The surface covered by the binder lay on an NADPH-dependent FMN reductase from Gammaproteobacteria. It comprised part of a helix, the loop after it and a strand, plus a patch from much later in the chain. The binder was a nanobody of 121 residues.

The target sequence: MKKANVVCISGSLRSHSNSQAILNSVIELLPANTSAWQLSIGDYPLYNVDEEQALVPHSVQNDRDRISASDAVIIVTAEYNHGIPGALKNALDWYSRPVHQSCMKDKPVFFITQSSGALGGVRAQHHLRENLASMLCILPPLAEIAVTHVETKISNSRLVDSASLSFISHQLNEFLLITQQVMHV

The starting nanobody: QVQLVESGGGLVQAGGSLRLSCAASGRTSSIYTSGWFRQAPGKEREFVAVVLWADGSTDYAHSVKGRFTISRDNAKNTVYLQMNSLKPEDTAVYYCAVRPKDGNFISPRYWGQGTQVTVSS

Computed backbone of the complex, before any changes:
Amino acid sequence: MKKANVVCISGSLRSHSNSQAILNSVIELLPANTSAWQLSIGDYPLYNVDEEQALVPHSVQNDRDRISASDAVIIVTAEYNHGIPGALKNALDWYSRPVHQSCMKDKPVFFITQSSGALGGVRAQHHLRENLASMLCILPPLAEIAVTHVETKISNSRLVDSASLSFISHQLNEFLLITQQVMHV
Amino acid sequence: QVQLVESGGGLVQAGGSLRLSCAASGRTSSIYTSGWFRQAPGKEREFVAVVLWADGSTDYAHSVKGRFTISRDNAKNTVYLQMNSLKPEDTAVYYCAVRPKDGNFISPRYWGQGTQVTVSS
């Protein structure tokens, strides 16, 4: 496998979130020669066009640069209030600029939603897919990954459910293969 | 750069036990995860066990769950694999693996040299 680097985002700010636990497991599923950079989105100011036009916050600009240099982005998120969490939406608003010339343009994105309920964050799935498509991300045709009843599948800081891990591992490997083929066009 | 030194391999009869150790040394990087992989002749290297250094949480391959236990000693930067109820199909070269962490950066996996485990029937 070729050397790669990915940027990782948890959509929850809690230190012991279910999204972070799933992300920890996803990072261990990455190929041995792949590195990961986990972004910290909690300290971004709310998106404001005045600040973007004047002086983009240093943390935002650094993270835009990390995304630009990366081979792919991995997102794991909860569903809050029938959508993606506000902190994640705010981060995506910052990353979406400049319009059609952003760090997300042509970026392959792999994402997982999770919830305590039987739907696994399917509304957040649709919300996130719309946002990523509008930013011209590459969204390979993979099965949706929505982790249902998530608390029963987490132990400490890891996803431990065998069926979920096997499914995610398969989808992740397919994503990485497609991403390598696209990058060689 | 992280240097990994494995020990504890050897020949054991089926039903027996072995304990592998892997000491990590080198420059100041924090450890994100430590783990064990194994490779039997003619097969691909496969996952065995992993521990997350932040809180000690673990995961195991299905084939070893209940028989193998991974543990860590933060003070010695050492990870252990206690292998109980060994079977001939556990015969392999066992590799220690570490992902260092530097701030937000999680490195590619570093590998040890491998230690042979042979389980006779």
């Amino acid at each position: 496998m070729k050397k790669a680097n990915v940027v990782c985002i948890s959509g929850s700010l809690r230190s012991h979130s279910n999204s972070q636990a799933i992300l920890n497991s996803v990072i261990e599923l990455l190929p041995a020669n792949t590195s990961a950079w986990q972004l910290s989105i909690g300290d971004y100011p709310l998106y404001n066009v005045d600040e973007e036009q004047a002086l983009v916050p240093h943390s935002v600009q650094n993270d835009r640069d990390r995304i630009s240099a990366s081979d792919a982005v991995i997102i794991v998120t909860a569903e809050y209030n029938h959508g993606i969490p506000g902190a994640l939406k705010n981060a995506l608003d910052w990353y979406s600029r400049p319009v059609h010339q952003s760090c997300m343009k042509d970026k392959p994105v792999f994402f997982i939603t999770q919830s305590s309920g039987a739907l696994g964050g399917v509304r957040a799935q649709h919300h996130l897919r719309e946002n990523l498509a509008s930013m011209l991300c590459i969204l390979p045709p993979l099965a949706e990954i929505a982790v249902t009843h998530v608390e029963t599948k987490i132990s400490n800081s890891r996803l431990v459910d065998s069926a979920s891990l096997s499914f995610i591992s398969h989808q992740l490997n397919e994503f990485l293969l497609i991403t390598q083929q696209v990058m060689h066009v | 750069q992280v240097q990994l030194v494995e020990s504890g391999g050897g020949l054991v009869q089926a039903g027996g036990s072995l304990r592998l150790s892997c000491a990590a040394s080198g420059r100041t990087s924090s450890i994100y995860t430590s783990g064990w992989f194994r490779q039997a002749p003619g097969k691909e290297r496969e996952f065995v066990a992993v521990v997350l250094w932040a809180d000690g949480s673990t995961d195991y391959a299905h084939s070893v769950k209940g028989r193998f236990t991974i543990s860590r000693d933060n003070a010695k930067n050492t990870v252990y694999l206690q292998m109980n109820s060994l079977k001939p199909e556990d015969t392999a070269v066992y590799y220690c693996a570490v992902r260092p962490k530097d701030g937000n950066f999680i490195s590619p996996r570093y590998w040890g040299q491998g230690t042979q485990v042979t389980v006779s029937s």

Residues are numbered sequentially along each chain, without an antibody numbering scheme. Each round made a change to the best design so far, which we will call the reference. All the structures and outcomes came from computation, and none was checked by experiment.

## Round 1: Lys101→Gln

We began in the binder's CDR3, where Lys101 had no lasting contact with the target. When you made Lys101→Gln, predicted binding dropped sharply. The variant could not be placed on the target with confidence. The contacts did not explain this, though the lysine may have helped shape the loop. The starting design remained the reference.

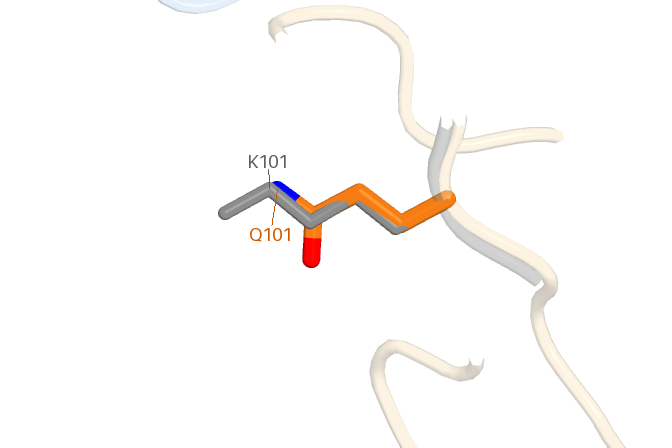
Lys101→Gln, with no target residue near enough to draw; in the close-ups, old side chains are gray, new ones orange and target residues blue. Dashes in these pictures mark polar contacts in a single prediction; the description keeps to bonds found in a majority of the models.

## Round 2: Thr33→Leu

Thr33, in CDR1, lay against the target's Glu28 and hydrogen-bonded to it. Given Thr33→Leu, the model expected improved binding. Leucine still rested on Glu28, but the hydrogen bond went, as did a salt bridge from the binder's Arg109 to that glutamate. Perhaps a larger nonpolar side chain fitted well enough to outweigh both losses. This became the reference.

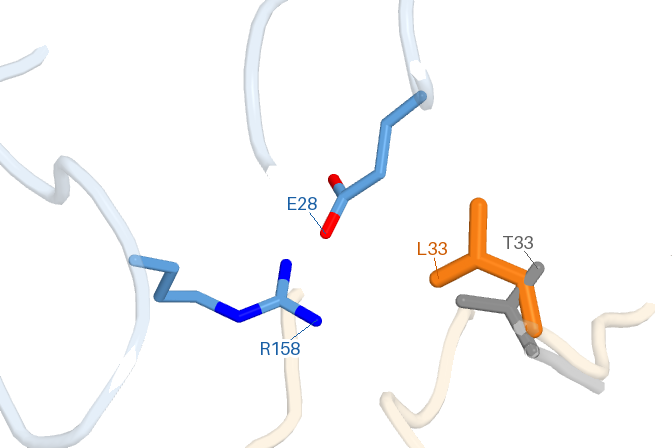
Thr33→Leu, with the target's Glu28 and Arg158.

## Round 3: Ser107→Ile

Ser107, in CDR3, only grazed the target's Thr34 and Ser35. Ser107→Ile was worth a look, because it severely impaired predicted binding. No reliable binding arrangement emerged. A bulky, branched side chain may have distorted the loop where it ran along the target's strand. We kept the serine.

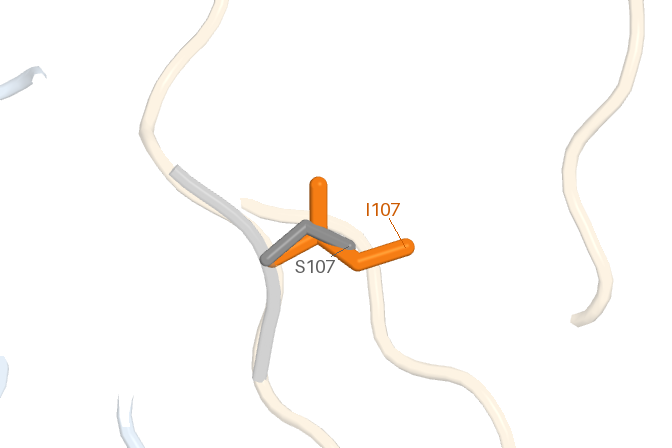
Ser107→Ile, with no target residue close enough to be drawn.

## Round 4: Asp102→Glu

Asp102, also in CDR3, made no persistent contact with the target. Under Asp102→Glu, computed affinity held about steady. Glutamate found no regular partner either, and keeping the charge while adding a little length probably disturbed little. The reference stayed as it was.

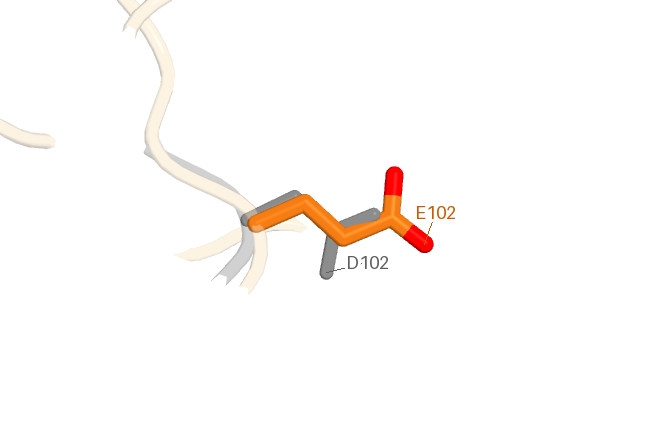
Asp102→Glu, with no target residue within drawing range.

## Round 5: Leu52→Arg

In CDR2, Leu52 just brushed the target's Asn24, Ser157 and Arg158. When you put Leu52→Arg into the binder, predicted affinity rose. The arginine formed a salt bridge with the target's Glu28 and lay against both that residue and Arg158, despite sharing the latter's charge.

Nearby, the binder's Asp55 traded a hydrogen bond to the target's Ser157 for a salt bridge with Arg158. The binder's Tyr32 lost its hydrogen bond to the target's Asn24 and its packing against Ile27. The new charge pairs plausibly outweighed those losses and the repulsion. This design became the reference.

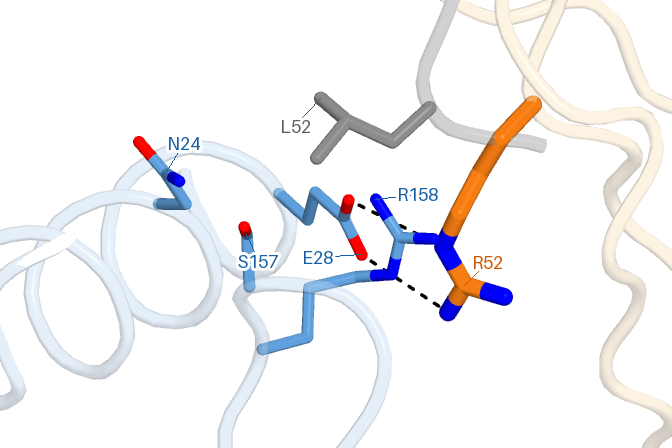
Leu52→Arg, with the target's Asn24, Glu28, Ser157 and Arg158.

## Round 6: Arg99→Trp

Arg99, in CDR3, hydrogen-bonded to the backbone of the target's Leu30, Pro31 and Thr34. With Arg99→Trp, predicted binding fell steeply, and the model found no dependable placement. Arginine's tip can donate hydrogen bonds to several backbone carbonyls at once, which a rigid indole ring presumably could not reproduce. Arg99 stayed.

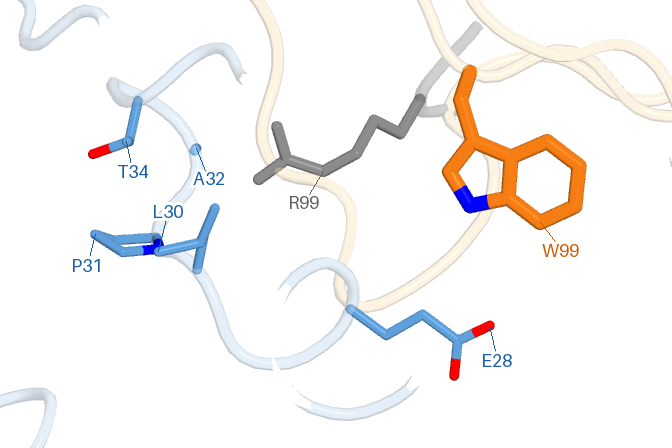
Arg99→Trp, with the target's Glu28, Leu30, Pro31, Ala32 and Thr34.

## Round 7: Arg52→Met

The binder's Arg52 sat against the target's Glu28 and Arg158, forming a salt bridge with the glutamate. Given Arg52→Met, the model expected diminished binding. Methionine leaned on the target's Asn24 instead, and the binder's Tyr32 and Asp55 recovered their earlier contacts. However, the binder's Asp55 and Ser57 lost their salt bridge and hydrogen bond, respectively, to Arg158. Length without charge was apparently insufficient, and we kept arginine.

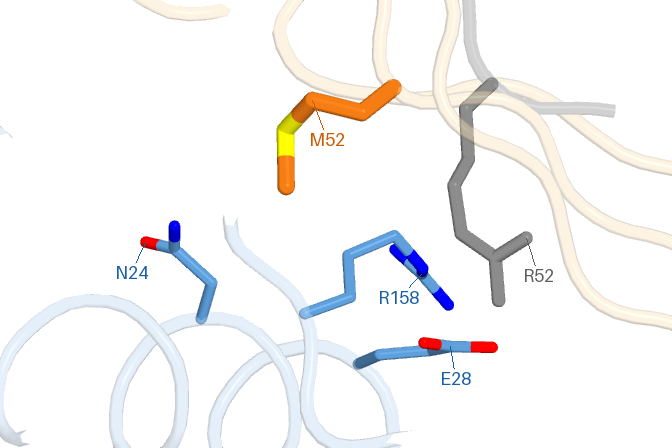
Arg52→Met, with the target's Asn24, Glu28 and Arg158.

## Round 8: Asn104→Tyr

Asn104, in CDR3, rested on the target's Trp37 and shared a backbone hydrogen bond with its Gln38. Asn104→Tyr deserved attention, because it greatly weakened predicted binding. The variant had no trustworthy position on the target. Tyrosine could in principle make the same backbone bond, so its bulk, or the loss of a turn that suited asparagine, was the likelier problem. The change was dropped.

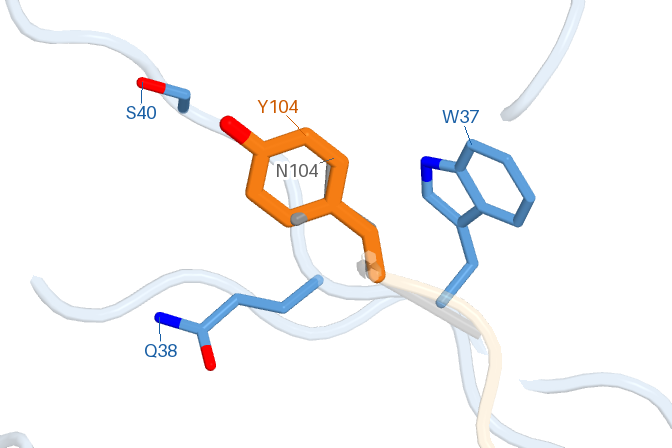
Asn104→Tyr, with the target's Trp37, Gln38 and Ser40.

## Round 9: Arg109→Tyr

Arg109, in CDR3, lay against the target's Ala32 and hydrogen-bonded to it, backbone to backbone. Under Arg109→Tyr, computed affinity went up. Tyrosine preserved both interactions, and the only new feature was a seemingly unfavorable one: the binder's Asp59 came near the target's Glu28.

The contacts therefore did not explain the gain. With its salt bridge already gone, the arginine's charge may have been dispensable, and a ring may have covered the alanine better. This became the reference.

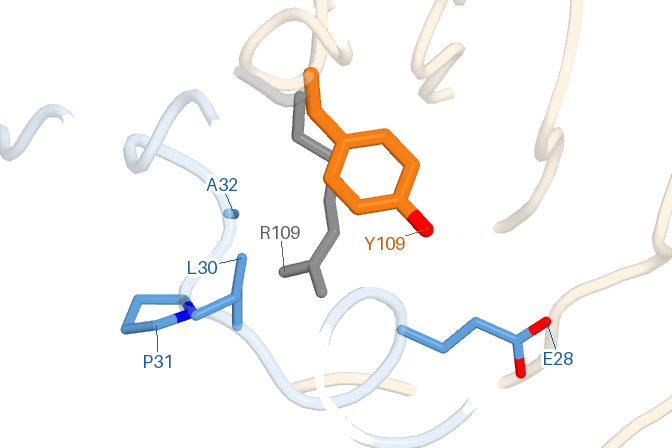
Arg109→Tyr, with the target's Glu28, Leu30, Pro31 and Ala32.

## Round 10: Ile106→Lys

Ile106, in CDR3, nestled against the target's Ile27 and Ala36 and shared a backbone hydrogen bond with the alanine. When you put Ile106→Lys into the binder, predicted affinity plunged. No convincing complex was obtained. A charged side chain probably fitted poorly on this nonpolar patch, and the reference was unchanged.

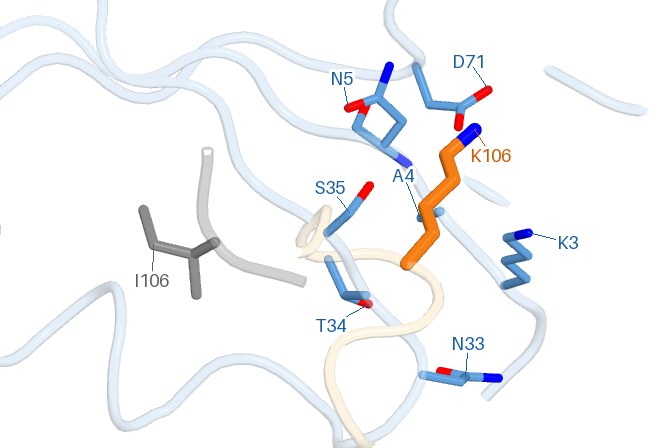
Ile106→Lys, with the variant laid onto the earlier design's pose and target residues including Asn33, Thr34, Ser35 and Asp71.

## Round 11: Phe105→Val

Next door, the binder's Phe105 lay across the target's Ser35 and Trp37. Once you made Phe105→Val, predicted binding went down. Valine reached Trp37 but not Ser35, and the binder's Asn104 also slipped off Trp37. The binder's Arg99 gained a hydrogen bond to the backbone of the target's Ala32, which apparently did not compensate for the smaller covered surface. We kept phenylalanine.

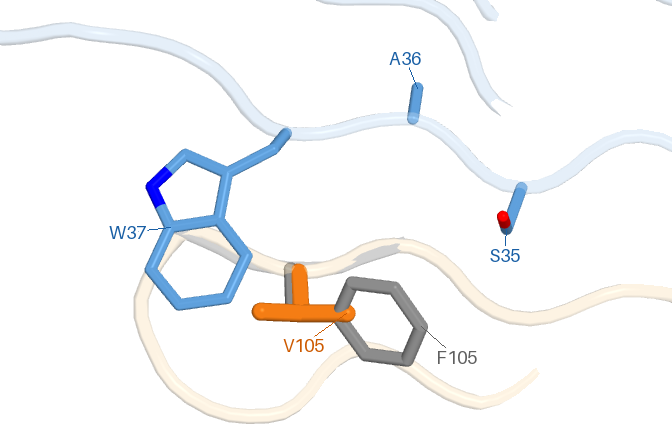
Phe105→Val, with the target's Ser35, Ala36 and Trp37.

## Round 12: Ile106→Asn

We returned to the binder's Ile106, seated on the target's Ile27 and Ala36. Given Ile106→Asn, the model expected greatly diminished binding, and it could not settle on a placement. Asparagine is neutral and fairly compact, so lysine's charge and length were unlikely to be the whole story. Both changes pointed to a need for nonpolar packing, and isoleucine stayed.

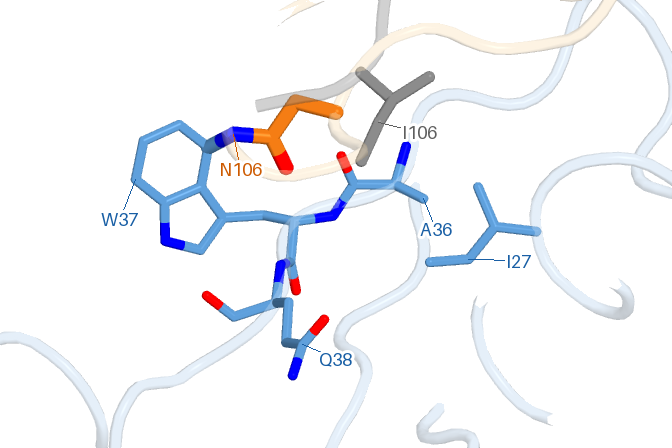
Ile106→Asn, with the target's Ile27, Ala36, Trp37 and Gln38.

## Round 13: Arg52→Leu

Here the binder's Arg52, paired with the target's Glu28 and beside its Arg158, reverted to the original residue, now with Tyr109 in the binder. Arg52→Leu was instructive, because it badly impaired predicted binding. Leucine merely skimmed Arg158, and the salt bridge to Glu28 was gone.

The binder's Leu33 regained contact with Glu28, but its Asp55 lost the salt bridge to Arg158 and its Arg99 lost the hydrogen bond to the target's Leu30. As with methionine, removing the charge seemed to undo a wider network. Arginine was retained.

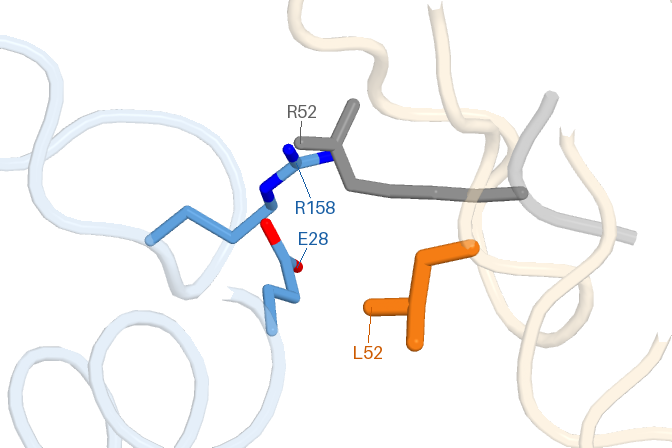
Arg52→Leu, with the target's Glu28 and Arg158.

## Round 14: Arg99→Thr

The binder's Arg99 still held the backbone of the target's Leu30, Pro31 and Thr34. Under Arg99→Thr, computed affinity fell a long way, and no credible bound arrangement appeared. Since small threonine and large tryptophan fared alike, the position probably needed arginine's combination of reach and hydrogen-bond donors. The reference stood.

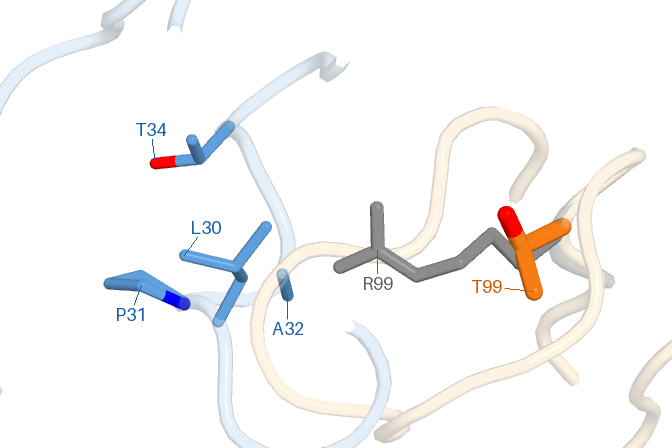
Arg99→Thr, with the variant laid onto the earlier design's pose beside the target's Leu30, Pro31, Ala32 and Thr34.

## Round 15: Tyr32→Val

Tyr32, in CDR1, by now made only glancing contact with the target's Asn24, Ile27 and Glu28. When you put Tyr32→Val into the binder, predicted affinity dropped heavily. Valine had no sustained target contact. The binder's Pro108 gained contact with the target's Thr34, and its Asp59 moved away from Glu28. These shifts hardly explained so large a loss, though the ring may have braced neighboring loops. Tyrosine stayed.

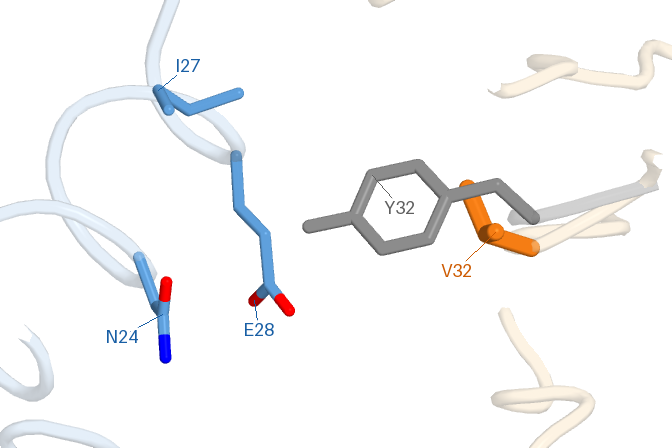
Tyr32→Val, with the target's Asn24, Ile27 and Glu28.

## What this target wanted

The best design came from round 9 and carried Thr33→Leu, Leu52→Arg and Arg109→Tyr. It had a confidently modelled interface and was predicted to bind far better than the start.

Its sequence: QVQLVESGGGLVQAGGSLRLSCAASGRTSSIYLSGWFRQAPGKEREFVAVVRWADGSTDYAHSVKGRFTISRDNAKNTVYLQMNSLKPEDTAVYYCAVRPKDGNFISPYYWGQGTQVTVSS

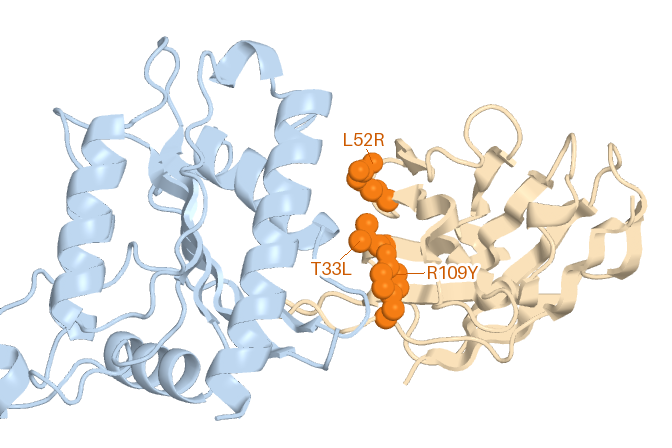
The whole final complex, with the target pale blue, the binder pale orange and the side chains that differ from the start as orange spheres.

The predictions favored a CDR3 laid along the target's loop and strand, with backbone hydrogen bonds from binder positions 104, 106 and 109. That CDR3 called for arginine at 99 to grip the target's backbone, compact asparagine at 104, an aromatic ring at 105 over the target's Ser35 and Trp37, and nonpolar isoleucine at 106 against its Ile27 and Ala36. Tyrosine was preferred at 109, covering the target's Ala32 together with the binder's framework residues Phe37 and Trp111.

In CDR2, the predictions favored complementary charges: Arg52 facing the target's Glu28, and Asp55, supported by Ser57, facing its Arg158. In CDR1, leucine was preferred to threonine at 33, although it had no steady target contact in the final model.

The changes to avoid, on these predictions, were losing the arginine at binder position 52 or 99, making 106 polar, shrinking 105, and adding bulk at 104 or 107. The binder's Tyr32 and Lys101 were also best left alone, a reminder that a residue with little direct contact was not necessarily free to change.